Designing a minibinder for the phosphocarrier protein HPr

The target is the phosphocarrier protein HPr from an unclassified Planctomycetota bacterium, possibly one domain of it.

Target sequence: MEAKAVVQSAQGLHVRPARIVWENARRFDAEIRIRKGHRDFDVKSIFDIMELDAAKGTELTVRARGADAKKAVNVLVGLIGTDLDAVP

Starting binder: SLEEKIKMLIRRIAEIKKFLEDLKKDGKKELKEESSKKKRKRIKKIYIVLKKDEEEDLKENKKLLKEVEELFEEEENN

The predicted pose of the binder on its target:
Amino acid sequence: MEAKAVVQSAQGLHVRPARIVWENARRFDAEIRIRKGHRDFDVKSIFDIMELDAAKGTELTVRARGADAKKAVNVLVGLIGTDLDAVP
Amino acid sequence: SLEEKIKMLIRRIAEIKKFLEDLKKDGKKELKEESSKKKRKRIKKIYIVLKKDEEEDLKENKKLLKEVEELFEEEENN
């Protein structure tokens, strides 16, 4: 299961948005990866998400495999496409 | 309402504490499993950044909770 998302968080996927993405990803029974260019990152590693550090406007590919693959892709694409720094 | 703010702050403090516990556990695991010196150094740097930022956020939320609780008690006494 695969879909594209464009980062909308004002500060990119850094610290608070990274934590939110990570916390949601942990809930799914699926292997979940984000591709940025030629690099592939494990969304269940907060250290990978922080290293990814995608700026606002960056296009990412979310890929998942497993029982929750469709749910995982839909939720994470939605989070990446939300300005998480603007959410209370 | 002040009561709703108190509930929200208590929940946020608990979430930050849970994240710090998970961060410590996951950091130790990734460092044990990683053989690359360069990647281990990167993991340690990222851990320090996350820990410092979340600990500052925790302190700020605890301070705000105390201030809101004091305001709530003052309203009940009036």

All structures and binding outcomes here are computed predictions, not laboratory measurements.

1. What happens when the starting binder receives R12E+D26A? The pair is predicted to diminish binding sharply. In the starting design, the binder's R12, on its first helix, lies near the like charges of the target's R16 and R19, while its D26 forms a salt bridge with the target's R26. Reversing the first charge looks sensible on paper, but the variant cannot be placed reliably on the target, so there are no new contacts to explain the loss. The starting design remains the current lead.

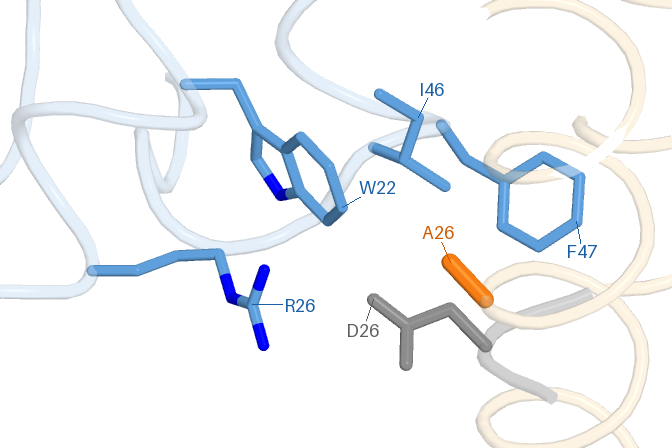
D26A beside the target's W22, R26, I46 and F47, with the old side chain in gray, the new one in orange and target residues in blue. Here and below, any dashes link polar atoms that lie close in one sampled model; the text goes by what most predictions agree on, which may be fewer bonds.

2. How does the binder's second helix respond to Y47N+L50N? A large drop in binding is predicted, and no dependable pose emerges. Before the change, the binder's Y47 rests against the target's F47, and its L50 against the target's I46 and M50. Asparagine is smaller and more polar than either residue, so it probably covers this hydrophobic patch poorly, although the trial cannot divide the blame. Neither mutation is kept.

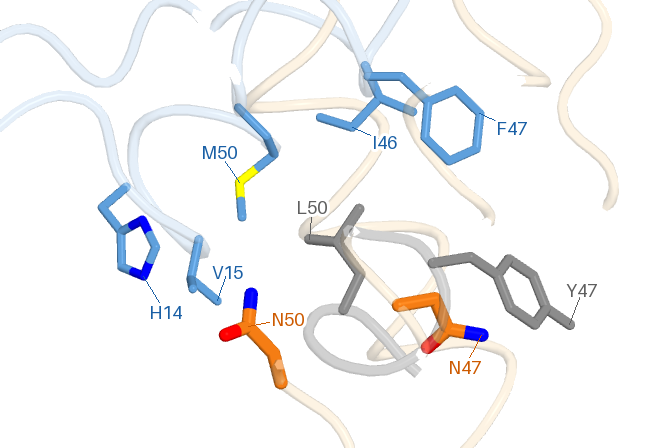
L50N and Y47N laid onto the earlier design's pose, with the target's H14, V15, I46, F47 and M50.

3. What does D26A do by itself? It is predicted to boost binding. The binder gives up a salt bridge to the target's R26, and the new alanine settles against the target's W22. An exposed salt bridge often earns little because water competes for both charges, while a methyl group suits both a helix and a neighbouring aromatic ring. That may be why the exchange pays. It also implicates R12E in the first trial's loss, at least in that sequence. The D26A variant becomes the current lead.

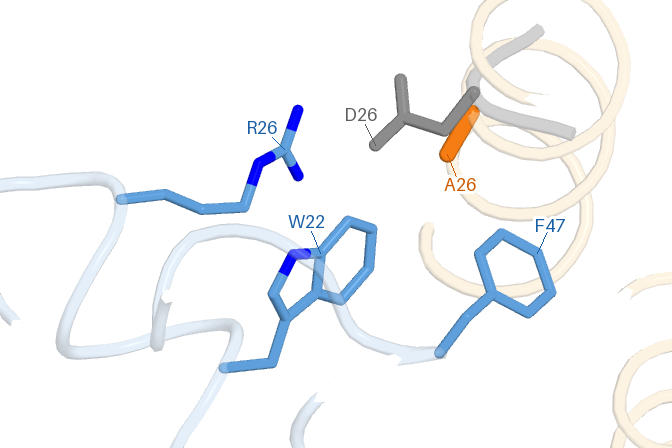
D26A with the target's W22, R26 and F47.

4. Where does L9Y+D53G take the current lead? Together these mutations are predicted to boost binding. Binder position 9 has no lasting contact with the target as either leucine or tyrosine. On the second helix, D53 lies against the target's V15, which the glycine only grazes. The gains appear elsewhere, at the end of the target chain: the binder's M8 meets P88, and its R11 and R12 hydrogen-bond to the backbone of P88 and V87, respectively. Removing a charge beside a valine may help, or the binder may sit a little differently, but neither mutation is isolated. Both are carried forward.

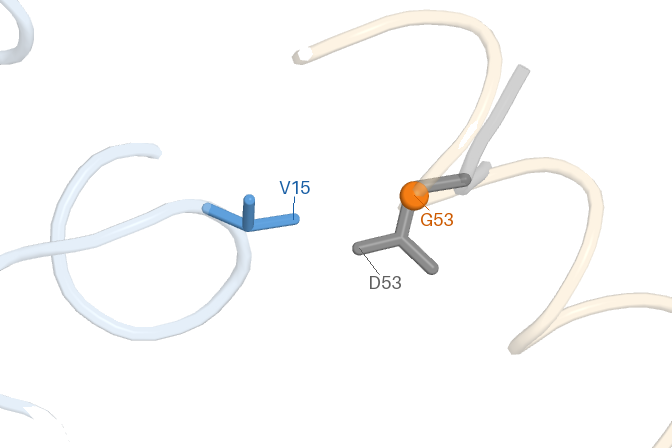
D53G with the target's V15.

5. What comes of K5R+M8W+R42K? This combination is predicted to diminish binding greatly. The binder's K42 does reach the target's E51 to form a salt bridge, where R42 only brushes it, and position 5 stays off the target. But W8 loses the contact M8 has with the target's P88, the backbone hydrogen bonds from the binder's R11 and R12 disappear, and R12 comes near the target's positive R19. Losing hold of the target's tail plausibly outweighs the new bridge. The current lead stays.

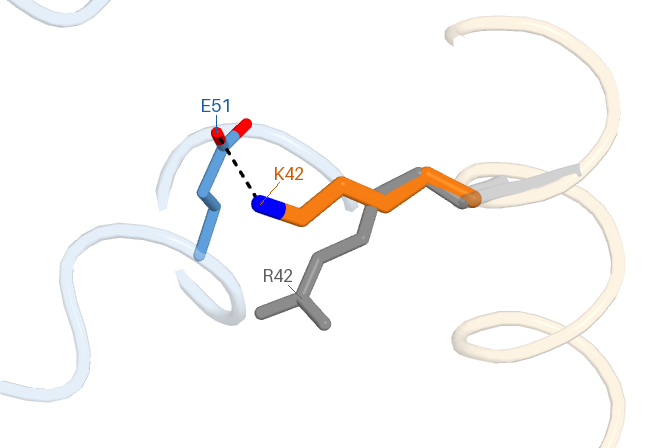
R42K with the target's E51.

6. And R42E+I46L+Y47F, all on the binder's second helix? Predicted binding is essentially unchanged. The binder's L46 lies against the target's F47, M50 and E51, just as isoleucine does, and phenylalanine at binder position 47 still meets the target's F47. E42 makes no persistent contact, while the binder's K39 pairs with the target's E51. The hydrophobic patch seems to accept similar side chains, and a nearby lysine can apparently serve the acid. The mutations are not adopted.

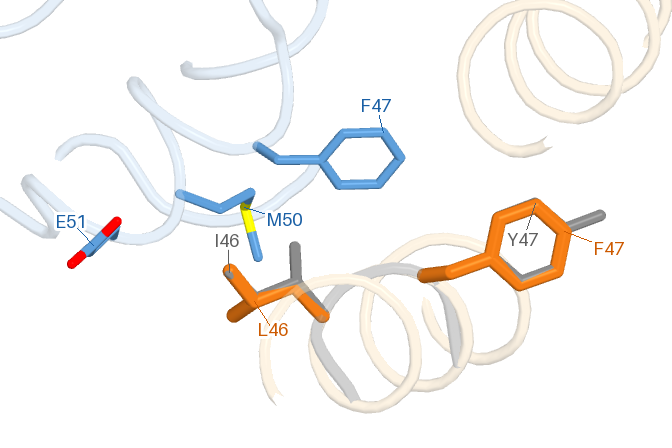
I46L and Y47F with the target's F47, M50 and E51.

7. Does the charge reversal E69K matter? It is predicted to leave binding about where it is. This position lies late in the binder's second helix, and neither glutamate nor lysine there engages the target. The charge is presumably too distant to count, and the current lead keeps E69.

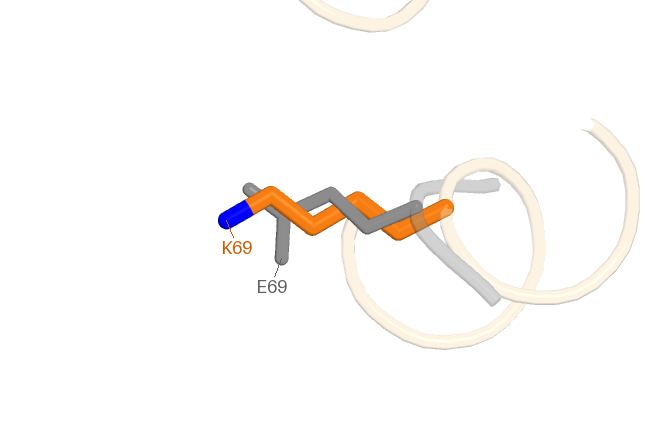
E69K, with no target residue close enough to be drawn.

8. What about M8W+R12E+D57N? The prediction is a boost in binding. The binder's M8 touches the target's P88, whereas the larger W8 spreads across R16, V87 and P88. The binder's R12, which sits near the like charge of the target's R16, becomes a glutamate that forms salt bridges with both R16 and R19. The binder's E15 also pairs with the target's R19, while N57 only skims the target's V15 and R16. The backbone hydrogen bonds from binder positions 11 and 12 are lost, but complementary charge and broader packing appear to repay them. M8W and R12E have each been part of a losing combination, so their value seems to depend on the surrounding sequence. All three mutations enter the current lead, with none earning separate credit.

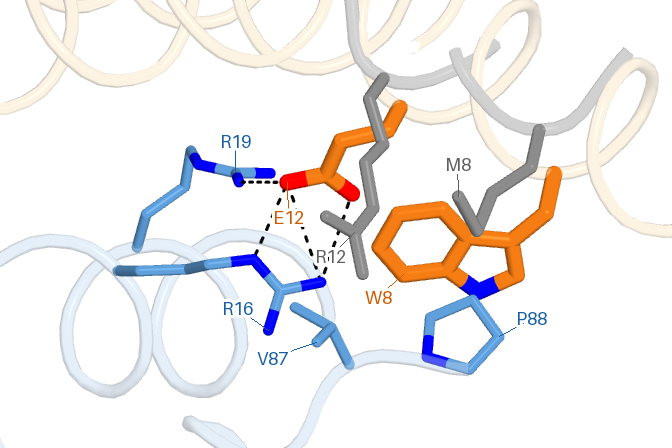
R12E and M8W with the target's R16, R19, V87 and P88.

9. What is the effect of E54I alone? It is predicted to diminish binding severely. On the binder's second helix, E54 lies against the target's V15 and R19 and forms a salt bridge with the arginine. Isoleucine keeps only a glancing touch with V15, and new packing between the binder's E12 and the target's R16 does not compensate. The lost bridge need not be the whole cause: a branched, hydrophobic side chain may itself fit badly beside the charged R19. E54 stays.

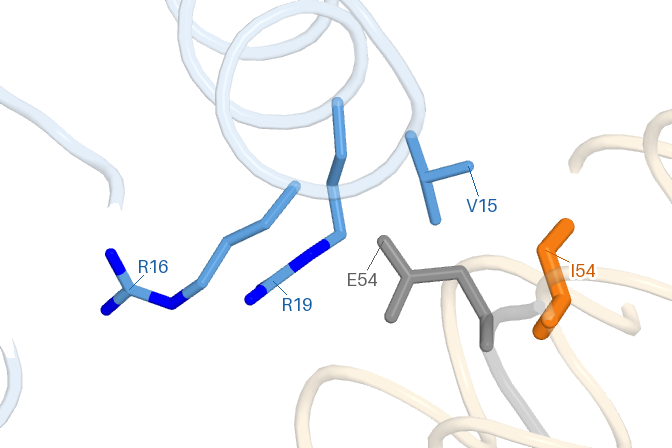
E54I with the target's V15, R16 and R19.

10. How does the binder fare with F19Y+Y47F+L50M? Binding is predicted to diminish markedly. The binder's M50 reaches the target's V15 and R19 as well as the I46 and M50 that leucine covers, and the binder's L23 picks up the target's I46. However, Y19 leaves the target's I46 for E23 while keeping R19 and W22, and the binder's F47 parts from the target's F47. Farther off, the binder's W8 loses the target's R16 and P88, and E12 loses its bridge to R16. Since Y47F is tolerated in trial 6, the added hydroxyl at 19 or the longer chain at 50 may be shifting the binder. The current lead is retained.

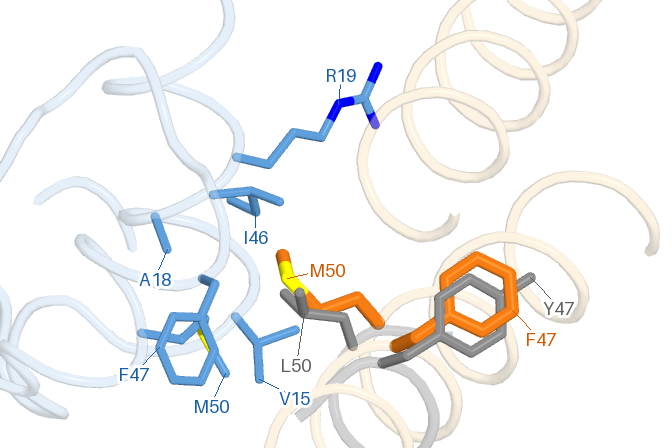
L50M and Y47F with the target's V15, A18, R19, I46, F47 and M50.

11. What follows from two conservative substitutions, K5R+L31V? They are predicted to diminish binding steeply, leaving no trustworthy pose. In the current lead, the binder's K5 scarcely reaches the target's P88, and L31 has no regular contact, so the interface does not explain the result. Valine is less favourable in a helix than leucine and might unsettle the binder itself, but that is conjecture. Both are discarded.

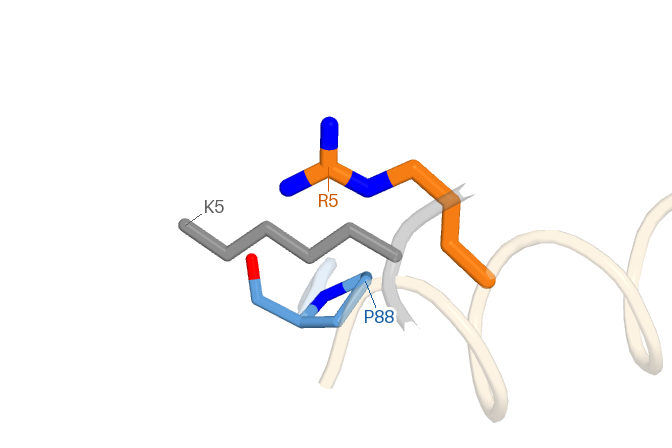
K5R laid onto the earlier design's pose, with the target's P88.

12. What does R42K do without companions? No appreciable change in binding is predicted. In the current lead, the binder's R42 forms a salt bridge with the target's E51. Lysine keeps that bridge and adds some packing against the same residue. Either positive side chain seems adequate, which makes R42K an unlikely culprit in trial 5. The arginine remains.

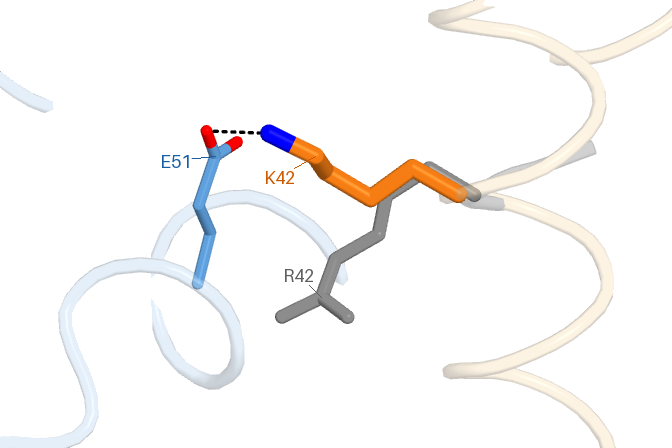
R42K with the target's E51.

13. What do we get from E4A+E54S+E74I? Predicted binding holds roughly steady. Binder positions 4 and 74 are off the target before and after. S54 loses the salt bridge to the target's R19 and only just reaches V15, and the binder's E30 loses its hydrogen bond to the target's S45. Set this beside trial 9: both replacements for E54 break the bridge, yet only the isoleucine variant suffers. Unless the other mutations compensate, the bridge is dispensable, and a small polar residue fits where a bulkier hydrophobic one does not. The current lead is unchanged.

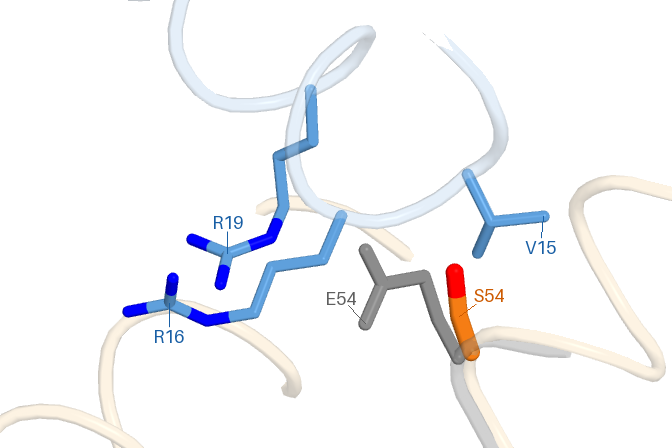
E54S with the target's V15, R16 and R19.

14. How does I16F+E30D turn out? It is predicted to diminish binding heavily, and the binder finds no convincing placement. In the current lead, the binder's I16 makes only fleeting contact with the target's R19, while E30 hydrogen-bonds to the target's S45 and lies against F47. Aspartate may be too short for that job, or phenylalanine may crowd the binder's helices. Trial 13 suggests that losing the hydrogen bond alone would not account for so much. Neither mutation goes forward.

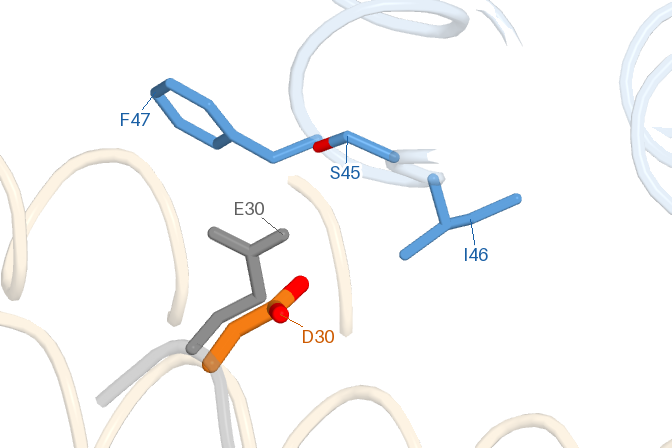
E30D with the target's S45, I46 and F47.

15. What happens with K5R+E60R? The pair is predicted to make little difference to binding. The binder's R5 gives up the lysine's faint contact with the target's P88, and position 60 is clear of the target either way. K5R can thus be tolerated, which turns suspicion toward L31V in trial 11, although that mutation is never tested alone. The current lead stands.

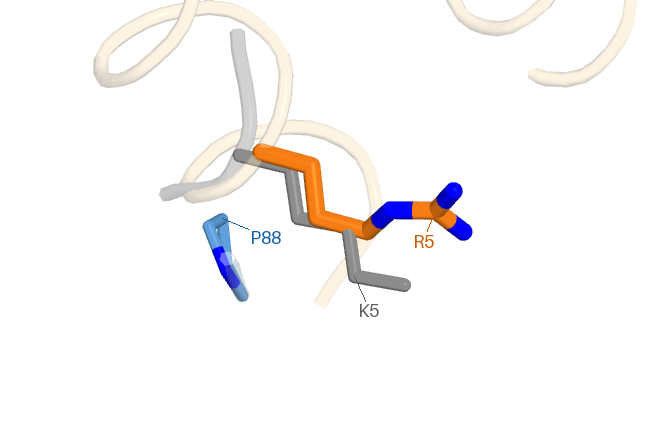
K5R with the target's P88.

16. What does I16L+F19H+A26L do to the binder's first helix? It is predicted to diminish binding. L16 grazes the target's R19 as isoleucine does, and L26 meets the target's W22 as alanine does. The clearest change is at binder position 19, where phenylalanine spans the target's R19, W22 and I46 but histidine keeps only R19. The binder's D22 also loses the target's W22 and its bridge to R26, and E30 nears the like charge of the target's D48. Extra packing by the binder's I46 and L50 does not offset this. A smaller, more polar ring probably serves the site poorly, though the bulkier L26 could contribute. These mutations are dropped.

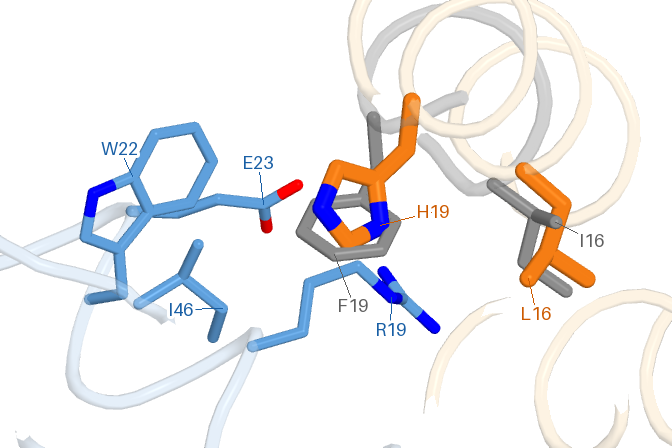
F19H and I16L with the target's R19, W22, E23 and I46.

The best design overall is the one from trial 8, carrying M8W+L9Y+R12E+D26A+D53G+D57N. It is predicted to bind far better than the starting binder, with a confidently modelled interface.

Final binder: SLEEKIKWYIREIAEIKKFLEDLKKAGKKELKEESSKKKRKRIKKIYIVLKKGEEENLKENKKLLKEVEELFEEEENN

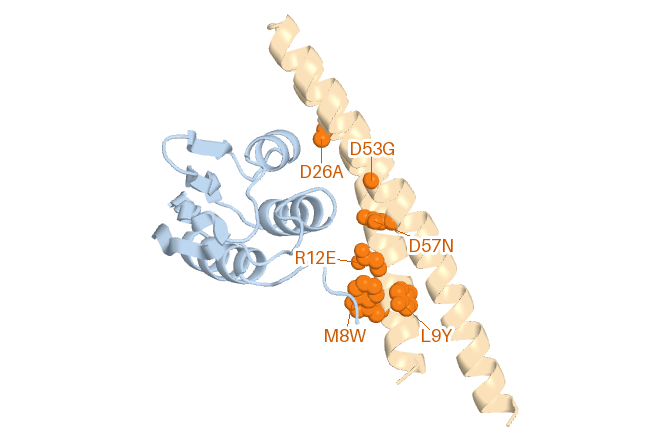
The whole final complex, with the target in pale blue, the binder in pale orange and the side chains that differ from the start as orange spheres.

What does this target want from a binder? The predictions favor hydrophobic cover for the target's I46, F47 and M50, supplied by the binder's L23, I43, I46, Y47 and L50, with leucine at 46 and phenylalanine at 47 tolerated in one combination. At the target's W22, they favor phenylalanine at binder position 19 and alanine over aspartate at 26. Around the target's R16 and R19, they favor acidic side chains such as the binder's E12, E15 and E54, with E12 accompanied by a tryptophan at 8 that reaches the target's tail. At the edges, the binder's D22 pairs with the target's R26, its E30 meets the target's S45 and F47, and either arginine or lysine at 42 suits the target's E51.

The predictions argue against isoleucine at binder position 54, although serine appears acceptable. With less certainty, because these changes come in combinations, they also argue against asparagines at 47 and 50, more polar rings at 19, and the pairs I16F+E30D and K5R+L31V. Charge reversals away from the interface offer no predicted gain, and even an apparently complementary charge needs checking in the sequence that will carry it.